Scientist: The target is the bacterial N-acetyltransferase YodP: MTTDRIESFGNSTIQHGKHSDRVYLMSLARNDLPELLPYLEELADERGYSKIFAKVPDDREELFRRRGYQPEATVPDFYRGEVDVHFMGKFLSPERRRETRPQRVTEVLELSREKSAAPEELSLPPGYGYRALGPEDCEAMAAVYRVVFATYPFPIHDPAYLRTTMASHIRYHGIFAAGELVAIASAELDLAGRNAEMTDFATLPEQRGRGLANYLLARLERAAAQEGIVTAFTIARAYSFGMNITFAKSGYRFGGTLTRNTQISGELESMNVWYKSLVE

The starting minibinder is: MSKELKEALQKLMIMVNKIKEGDEKGIEELFTAIKKVIKEFPDPELTEALNESMEVLKEKGLSEGRQYLSYIILIKLDPPSLKSGEGFYNQDNN

The two are predicted to dock like this:
Amino acid sequence: MTTDRIESFGNSTIQHGKHSDRVYLMSLARNDLPELLPYLEELADERGYSKIFAKVPDDREELFRRRGYQPEATVPDFYRGEVDVHFMGKFLSPERRRETRPQRVTEVLELSREKSAAPEELSLPPGYGYRALGPEDCEAMAAVYRVVFATYPFPIHDPAYLRTTMASHIRYHGIFAAGELVAIASAELDLAGRNAEMTDFATLPEQRGRGLANYLLARLERAAAQEGIVTAFTIARAYSFGMNITFAKSGYRFGGTLTRNTQISGELESMNVWYKSLVE
Amino acid sequence: MSKELKEALQKLMIMVNKIKEGDEKGIEELFTAIKKVIKEFPDPELTEALNESMEVLKEKGLSEGRQYLSYIILIKLDPPSLKSGEGFYNQDNN
Repeated sequence: MTTDRIESFGNSTIQHGKHSDRVYLMSLARNDLPELLPYLEELADERGYSKIFAKVPDDREELFRRRGYQPEATVPDFYRGEVDVHFMGKFLSPERRRETRPQRVTEVLELSREKSAAPEELSLPPGYGYRALGPEDCEAMAAVYRVVFATYPFPIHDPAYLRTTMASHIRYHGIFAAGELVAIASAELDLAGRNAEMTDFATLPEQRGRGLANYLLARLERAAAQEGIVTAFTIARAYSFGMNITFAKSGYRFGGTLTRNTQISGELESMNVWYKSLVE
Repeated sequence: MSKELKEALQKLMIMVNKIKEGDEKGIEELFTAIKKVIKEFPDPELTEALNESMEVLKEKGLSEGRQYLSYIILIKLDPPSLKSGEGFYNQDNN
């Protein structure tokens, strides 16, 4: 993340930069409309970005459509269990909207659908233990994240960052083997909006293939529901089998593909949105 | 969070976004403003994060330091915006 910036327009929050060659409307304050829309477009034009990506509540979706945005994914009942969110894209070049690996996207989704069998009862292998993580775990967490995420756009390798987010809105859960932390996952809560992003899954390489991610996801769902979250979602690399299968096996529904949304290791990659209602 | 702290954090975000490569005076002014926030608004976790942001600016440069400081500020100002749409960015860990 060498040139990306986070800025405000009124009470709305915007991230933009060359890393993913986009403007990202992270948070929309409705009173910033309509003026926000030409501002985003002028910003993208001035900097030569190829995509504007926006998280838009359903009651404002038509305003964005009239300006050439298209919904790429939808999560029903996202805001307080009442209002859908649309993940919308405006493509500023034909090349940006063209999926470069369409067969891979289809292949990942087809296999994920095949693996979405009836729910299985989840258990840990003998000798493994689970618990919610606290501030005393942040050095061990950072060490796991350093092994799994060689680079990351957030300071996830810094224990201070982990403590700050843990104290605020991110709930971290972990699995231990022989007293060592071996797998982490998190829920990023929006308590006011009653939704959560299930994310930051990291399993040490030698511990993969044991169902640890699915176990952690089930525990995060329960914990989030206990805090009043009604909608869970994730955004996973569309070209990767692992996390797409993990979420499909856990009963998440496919919400759509964000075309060439995010730069991963020097290439723009598409991202799949998965969602699940936590209301029984 | 007090209105005064919110305004101070918003000003830090504006300041760091104005700084261009090689602007040593801009960096010095930013560090002065960060230290003023630490002094005026005692908060151990915010203080630790703001001190770390200054170290990132010194050791890893303007681009990484700006990004780190902006995330720390965003966590205080509007936590639900952080990382939404950004999960699983760099790695396939399963």

Colleague: Every structure and outcome we discuss is a computed prediction, plausible but not verified by measurement.

Scientist: Is it true that arginine in place of the binder's Glu52 leaves binding unaffected?

Colleague: No, predicted binding drops. Glu52, on helix 3, sits against the target's like-charged Asp158, so a positive charge looks sensible. Yet this design cannot be placed reliably, leaving the drop unexplained. The start remains the incumbent, our best so far.

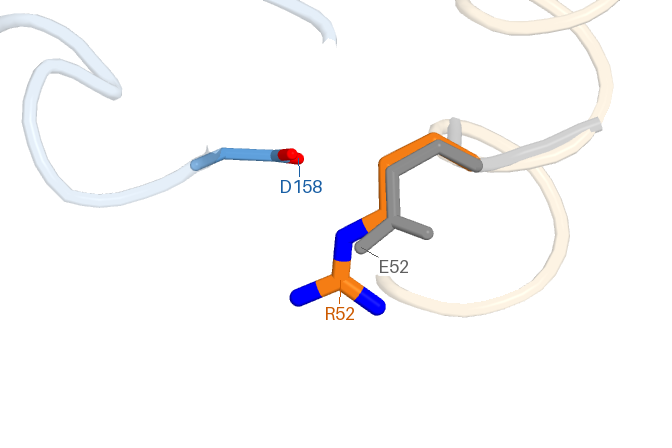
Arginine (orange) in place of Glu52 (gray), overlaid on the earlier pose, with target Asp158 (blue). Only one of the repeated predictions is pictured each time, with dashes for its possible hydrogen bonds; the text goes by what most predictions agree on, which may be fewer bonds.

Scientist: Frankly, is phenylalanine in place of Glu86 bad news?

Colleague: No, the prediction is about neutral, so the incumbent stays. This loop position gives up a salt bridge to target Arg22, keeps packing against Tyr24 and Phe154, and adds Gln15 and Pro153. The extra packing may offset the lost charge pair.

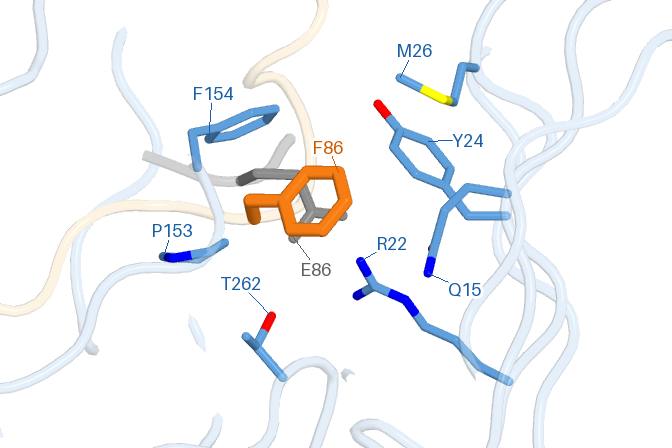
Phenylalanine in place of Glu86, with target Gln15, Arg22, Tyr24, Pro153 and Phe154.

Scientist: Any benefit from tyrosine in place of Lys83?

Colleague: None, it's a predicted liability. The loop's Lys83 lies against target Phe154 and forms a salt bridge with Asp200. Tyrosine cannot supply that charge, a possible cause, though its own placement is uncertain.

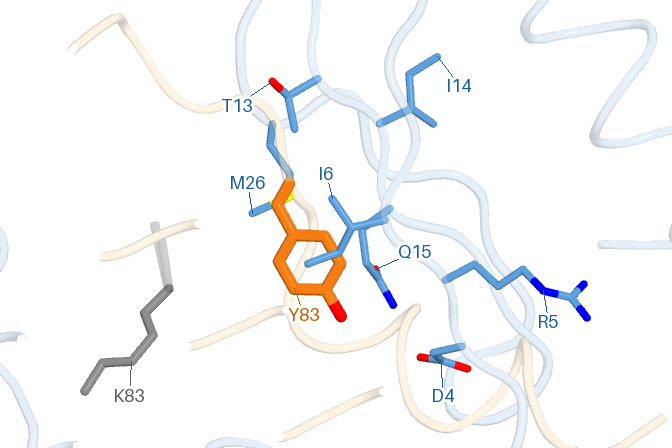
Tyrosine in place of Lys83, overlaid on the earlier pose, with target Ile6, Thr13, Gln15 and Met26.

Scientist: Is binding unaffected by isoleucine in place of both Tyr71 and Lys83?

Colleague: No, it's predicted to fall sharply, with no dependable pose. Tyr71, on helix 4, normally rests against target Ile6, Phe154 and Pro155. Its ring and the lysine's charge disappear together, so neither change takes the blame alone.

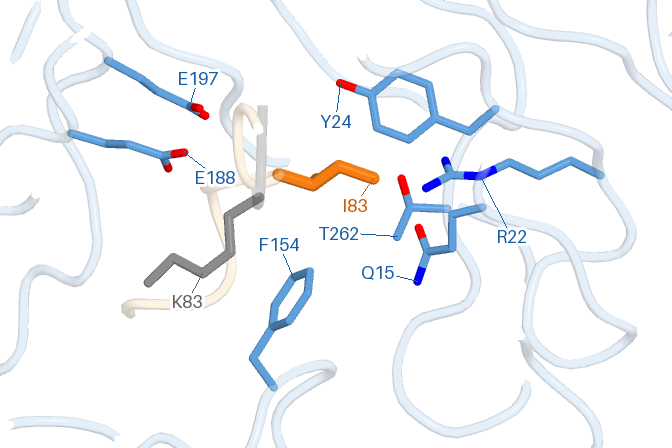
Isoleucine in place of Lys83, with target Tyr24, Phe154, Glu188 and Glu197.

Scientist: Is methionine in place of Ser70 bad news?

Colleague: Yes, modelled binding suffers badly. Ser70, on helix 4, fits against target Ile6. A longer side chain may crowd that spot, but there is no trustworthy pose to confirm it.

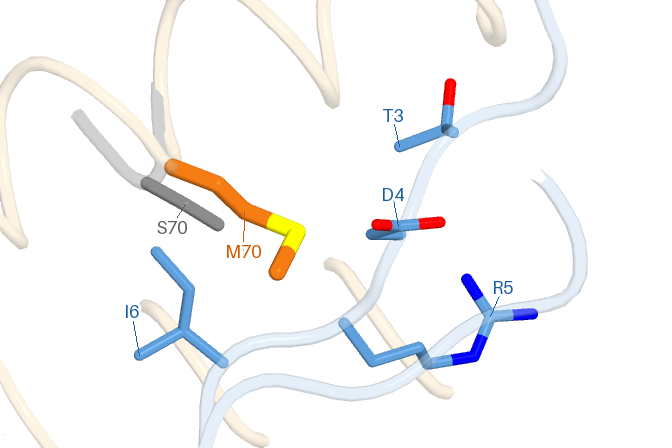
Methionine in place of Ser70, with target Thr3, Asp4, Arg5 and Ile6.

Scientist: Any gain from isoleucine in place of Asn17, plus glutamine in place of Tyr89?

Colleague: None, a large loss is predicted. Asn17, on helix 1, touches target Arg5 and hydrogen-bonds to Ile6's backbone, which isoleucine's side chain cannot do. The binder's loop residue Tyr89 meets target Pro153. The new arrangement is unresolved, and either change could be responsible.

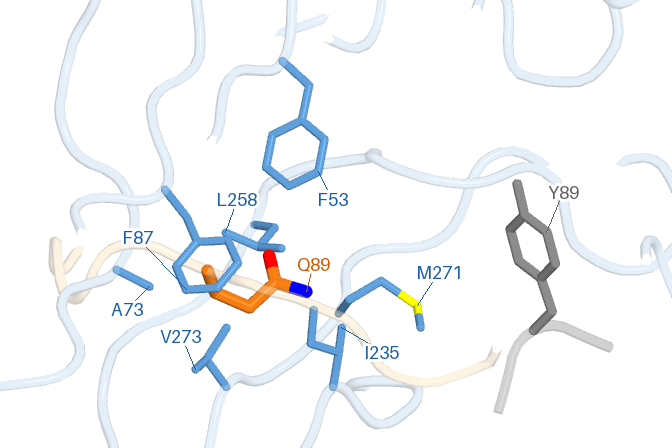
Glutamine in place of Tyr89, overlaid on the earlier pose, with target Phe53, Ile235 and Met271.

Scientist: Does methionine in place of Asn90 leave binding as it is?

Colleague: No, predicted binding rises. Asn90, in the loop, has no steady partner, whereas methionine nestles among target Thr199, Phe201, Met243 and Phe247. A flexible, nonpolar chain probably suits this largely hydrophobic patch. This design becomes the incumbent.

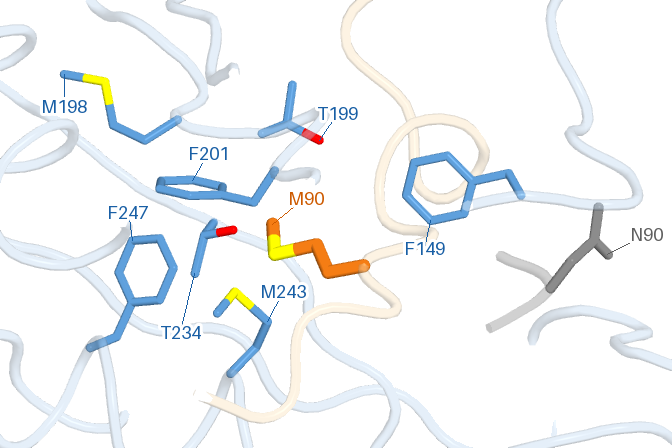
Methionine in place of Asn90, with the old binder overlaid on the new pose, beside target Thr199, Phe201, Met243 and Phe247.

Scientist: Does glycine in place of Leu82 hurt?

Colleague: Yes, computed binding suffers greatly, and the pose becomes uncertain. Leu82 leans on target Phe154 and His169. Glycine removes that side chain and may also loosen the loop.

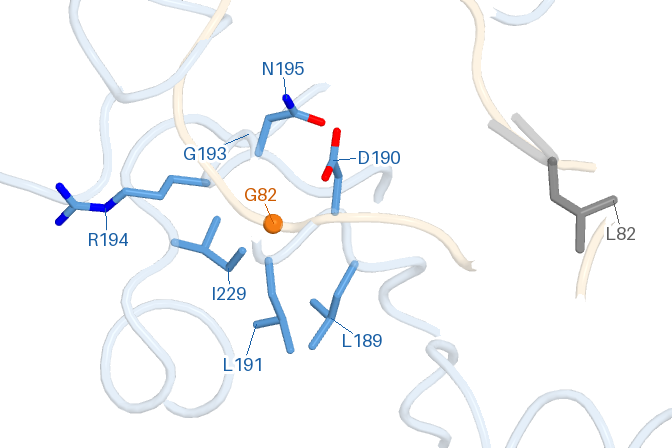
Glycine in place of Leu82, overlaid on the earlier pose, with target Leu189, Asp190 and Leu191.

Scientist: Any benefit from glycine in place of Phe88?

Colleague: None, it's a major predicted liability. The loop's Phe88 contacts target Ile235, Thr262, Ile264 and Met271. No clear pose emerges with glycine, plausibly because nothing replaces the ring on that mostly nonpolar surface.

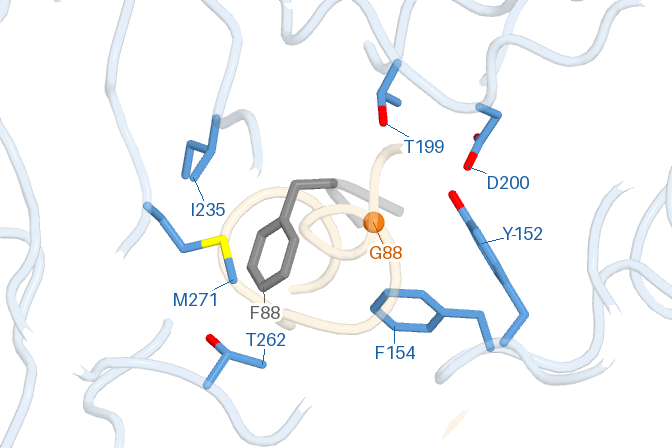
Glycine in place of Phe88, overlaid on the earlier pose, with target Tyr152, Ile235, Thr262 and Met271.

Scientist: Is it true that valine in place of Glu45 makes no difference?

Colleague: No, predicted binding rises greatly. Glu45, on helix 3, touches target Arg163 and Ala167, and its backbone hydrogen-bonds to Thr164. Valine packs against that threonine, while binder Ile72 gains contact with target Tyr161. A compact, uncharged side chain may let the helices settle better. The new incumbent carries Val45 and Met90.

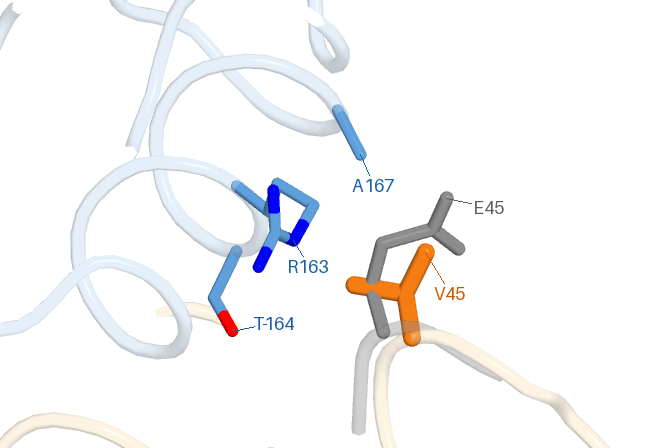
Valine in place of Glu45, with target Arg163, Thr164 and Ala167.

Scientist: Honestly, is valine in place of Ser84 bad news?

Colleague: Yes, predicted binding suffers severely. Ser84's backbone hydrogen-bonds to target Glu197. Branched valine might distort the loop there, though the design's placement is too doubtful to say.

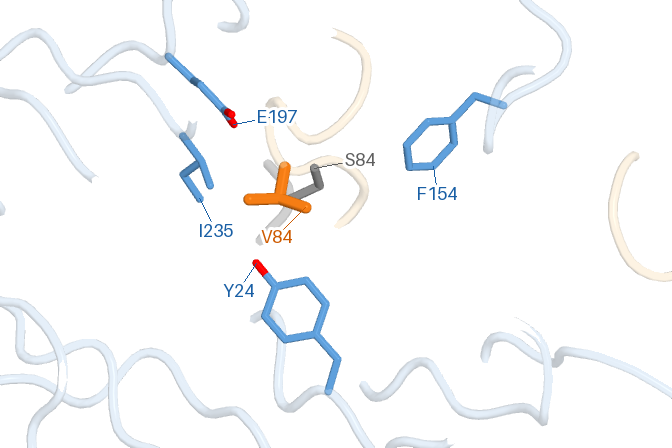
Valine in place of Ser84, with target Tyr24, Phe154, Glu197 and Ile235.

Scientist: Any gain from glycine in place of Ser81, with leucine in place of Phe88?

Colleague: None, modelled binding weakens. In the incumbent's loop, Ser81 only grazes the target, and Phe88 now rests on target Thr199. Glycine adds a backbone hydrogen bond to target Tyr24. Leucine meets target Tyr152 and Thr199 and pairs backbones with Ile235. Binder Leu82 loses target His169, but with those gains, the contacts don't readily explain the decline.

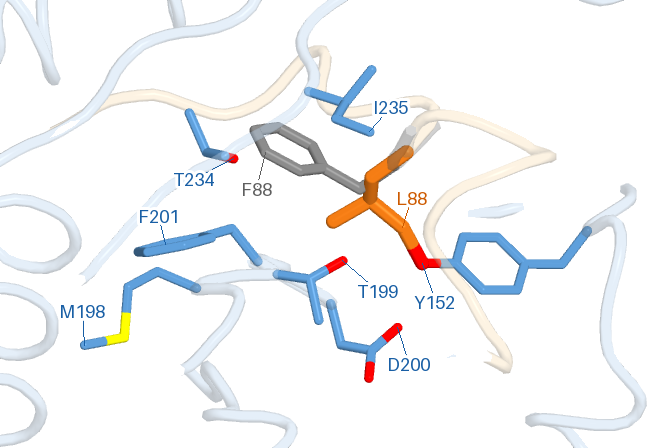
Leucine in place of Phe88, with target Tyr152, Thr199 and Ile235.

Scientist: Is binding indifferent to tryptophan in place of Val45?

Colleague: No, it's expected to drop steeply, and no convincing pose appears. Valine fits against target Thr164, where tryptophan is probably too bulky.

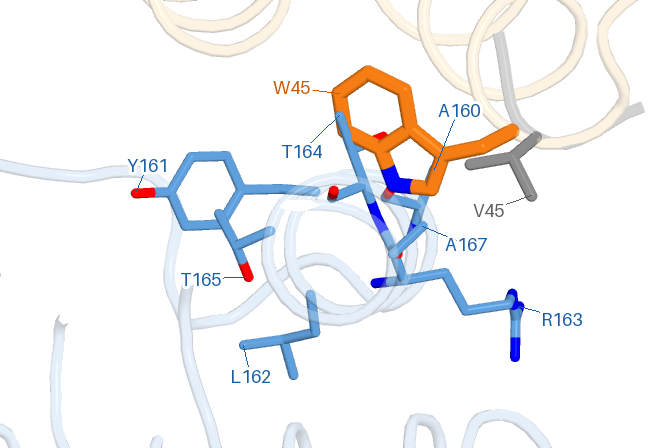
Tryptophan in place of Val45, overlaid on the earlier pose, with target Arg163, Thr164 and Ala167.

Scientist: Is serine in place of Pro79 bad news?

Colleague: Yes, predicted binding suffers. Pro79 packs against target His169 and hydrogen-bonds to it through the backbone. Serine merely brushes target Thr13 and His169, and binder Leu82 also loses that histidine. Proline's rigidity may hold the loop in position.

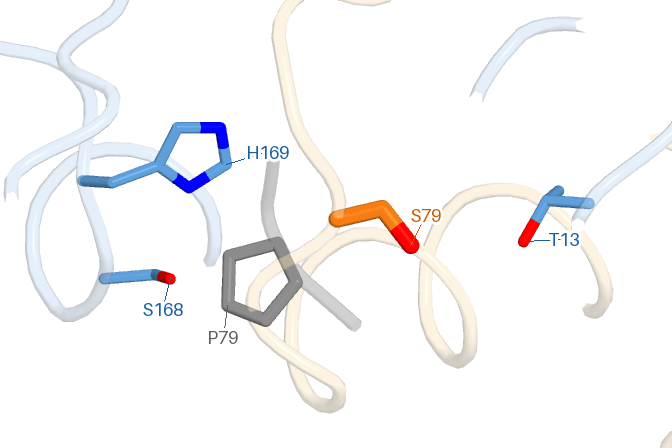
Serine in place of Pro79, with target Thr13, Ser168 and His169.

Scientist: Any benefit from threonine in place of Ile75, with asparagine in place of Pro79?

Colleague: None, the predicted loss is large. Ile75, on helix 4, contacts target Tyr161, Thr164 and Thr165. Threonine loses the tyrosine while reaching target Ser168 and His169. Asparagine trades proline's hold on that histidine for a hydrogen bond to target Thr13. The new polar contacts may not repay the lost packing.

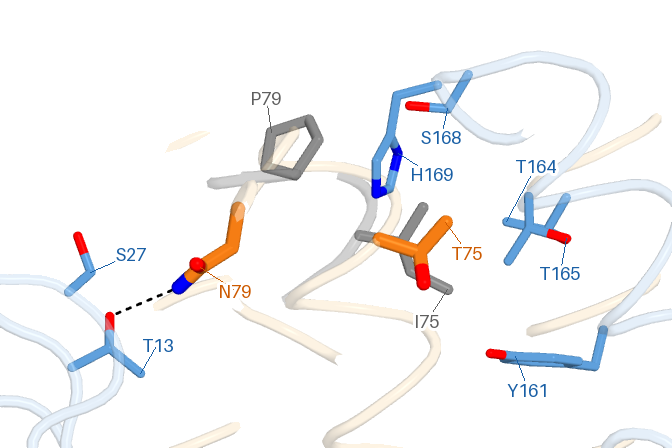
Threonine in place of Ile75 and asparagine in place of Pro79, with target Thr13, Tyr161, Ser168 and His169.

Scientist: Is binding unaffected by arginine in place of Glu52 together with phenylalanine in place of Glu86?

Colleague: No, predicted binding rises, and both changes are kept. Arg52 replaces a like-charge encounter with a salt bridge to target Asp158. Phe86 gives up the salt bridge to target Arg22 but packs against it, Tyr24 and Phe154. Singly, on the starting design, arginine fares worse and phenylalanine about the same. Here Val45 and Met90 are also present in the binder, so the gain could reflect the pairing, the background or both.

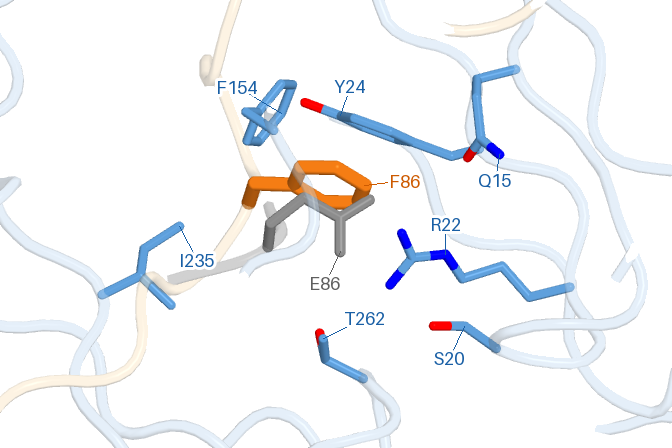
Phenylalanine in place of Glu86, with target Arg22, Tyr24 and Phe154.

Scientist: Which design is best overall?

Colleague: That one, with Val45, Arg52, Phe86 and Met90, is predicted to bind far better than the start: MSKELKEALQKLMIMVNKIKEGDEKGIEELFTAIKKVIKEFPDPVLTEALNRSMEVLKEKGLSEGRQYLSYIILIKLDPPSLKSGFGFYMQDNN

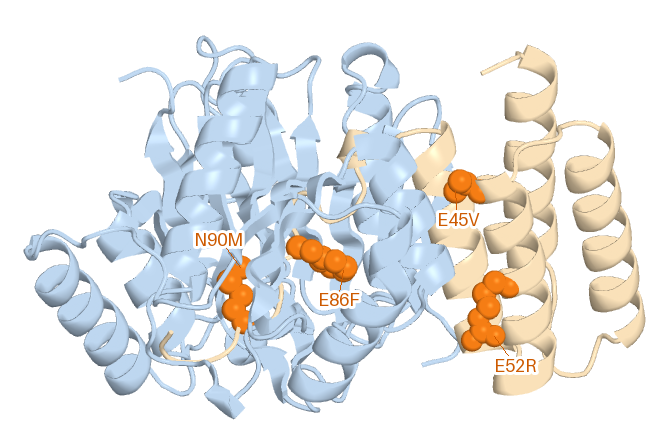
The final complex, with the target pale blue, the binder pale orange and side chains that differ from the start as orange spheres.

Scientist: What does this target want from a binder?

Colleague: The predictions favor closely fitting helices and a loop with hydrophobic anchors. On the helices, that means compact valine at 45 against target Thr164, small serine at 70 against target Ile6, and probably the packing of binder Tyr71 and Ile75, though neither is changed alone. In the loop, they favor rigid Pro79, nonpolar Leu82, positive Lys83 facing target Asp200, small Ser84, aromatic Phe88, and methionine at 90 for the hydrophobic patch. Positive Arg52 and aromatic Phe86 are favored together in this background.

They argue against bulk at binder positions 45 and 70, valine at 84, glycine at 82 or 88, and trading away Pro79 or the charge of Lys83.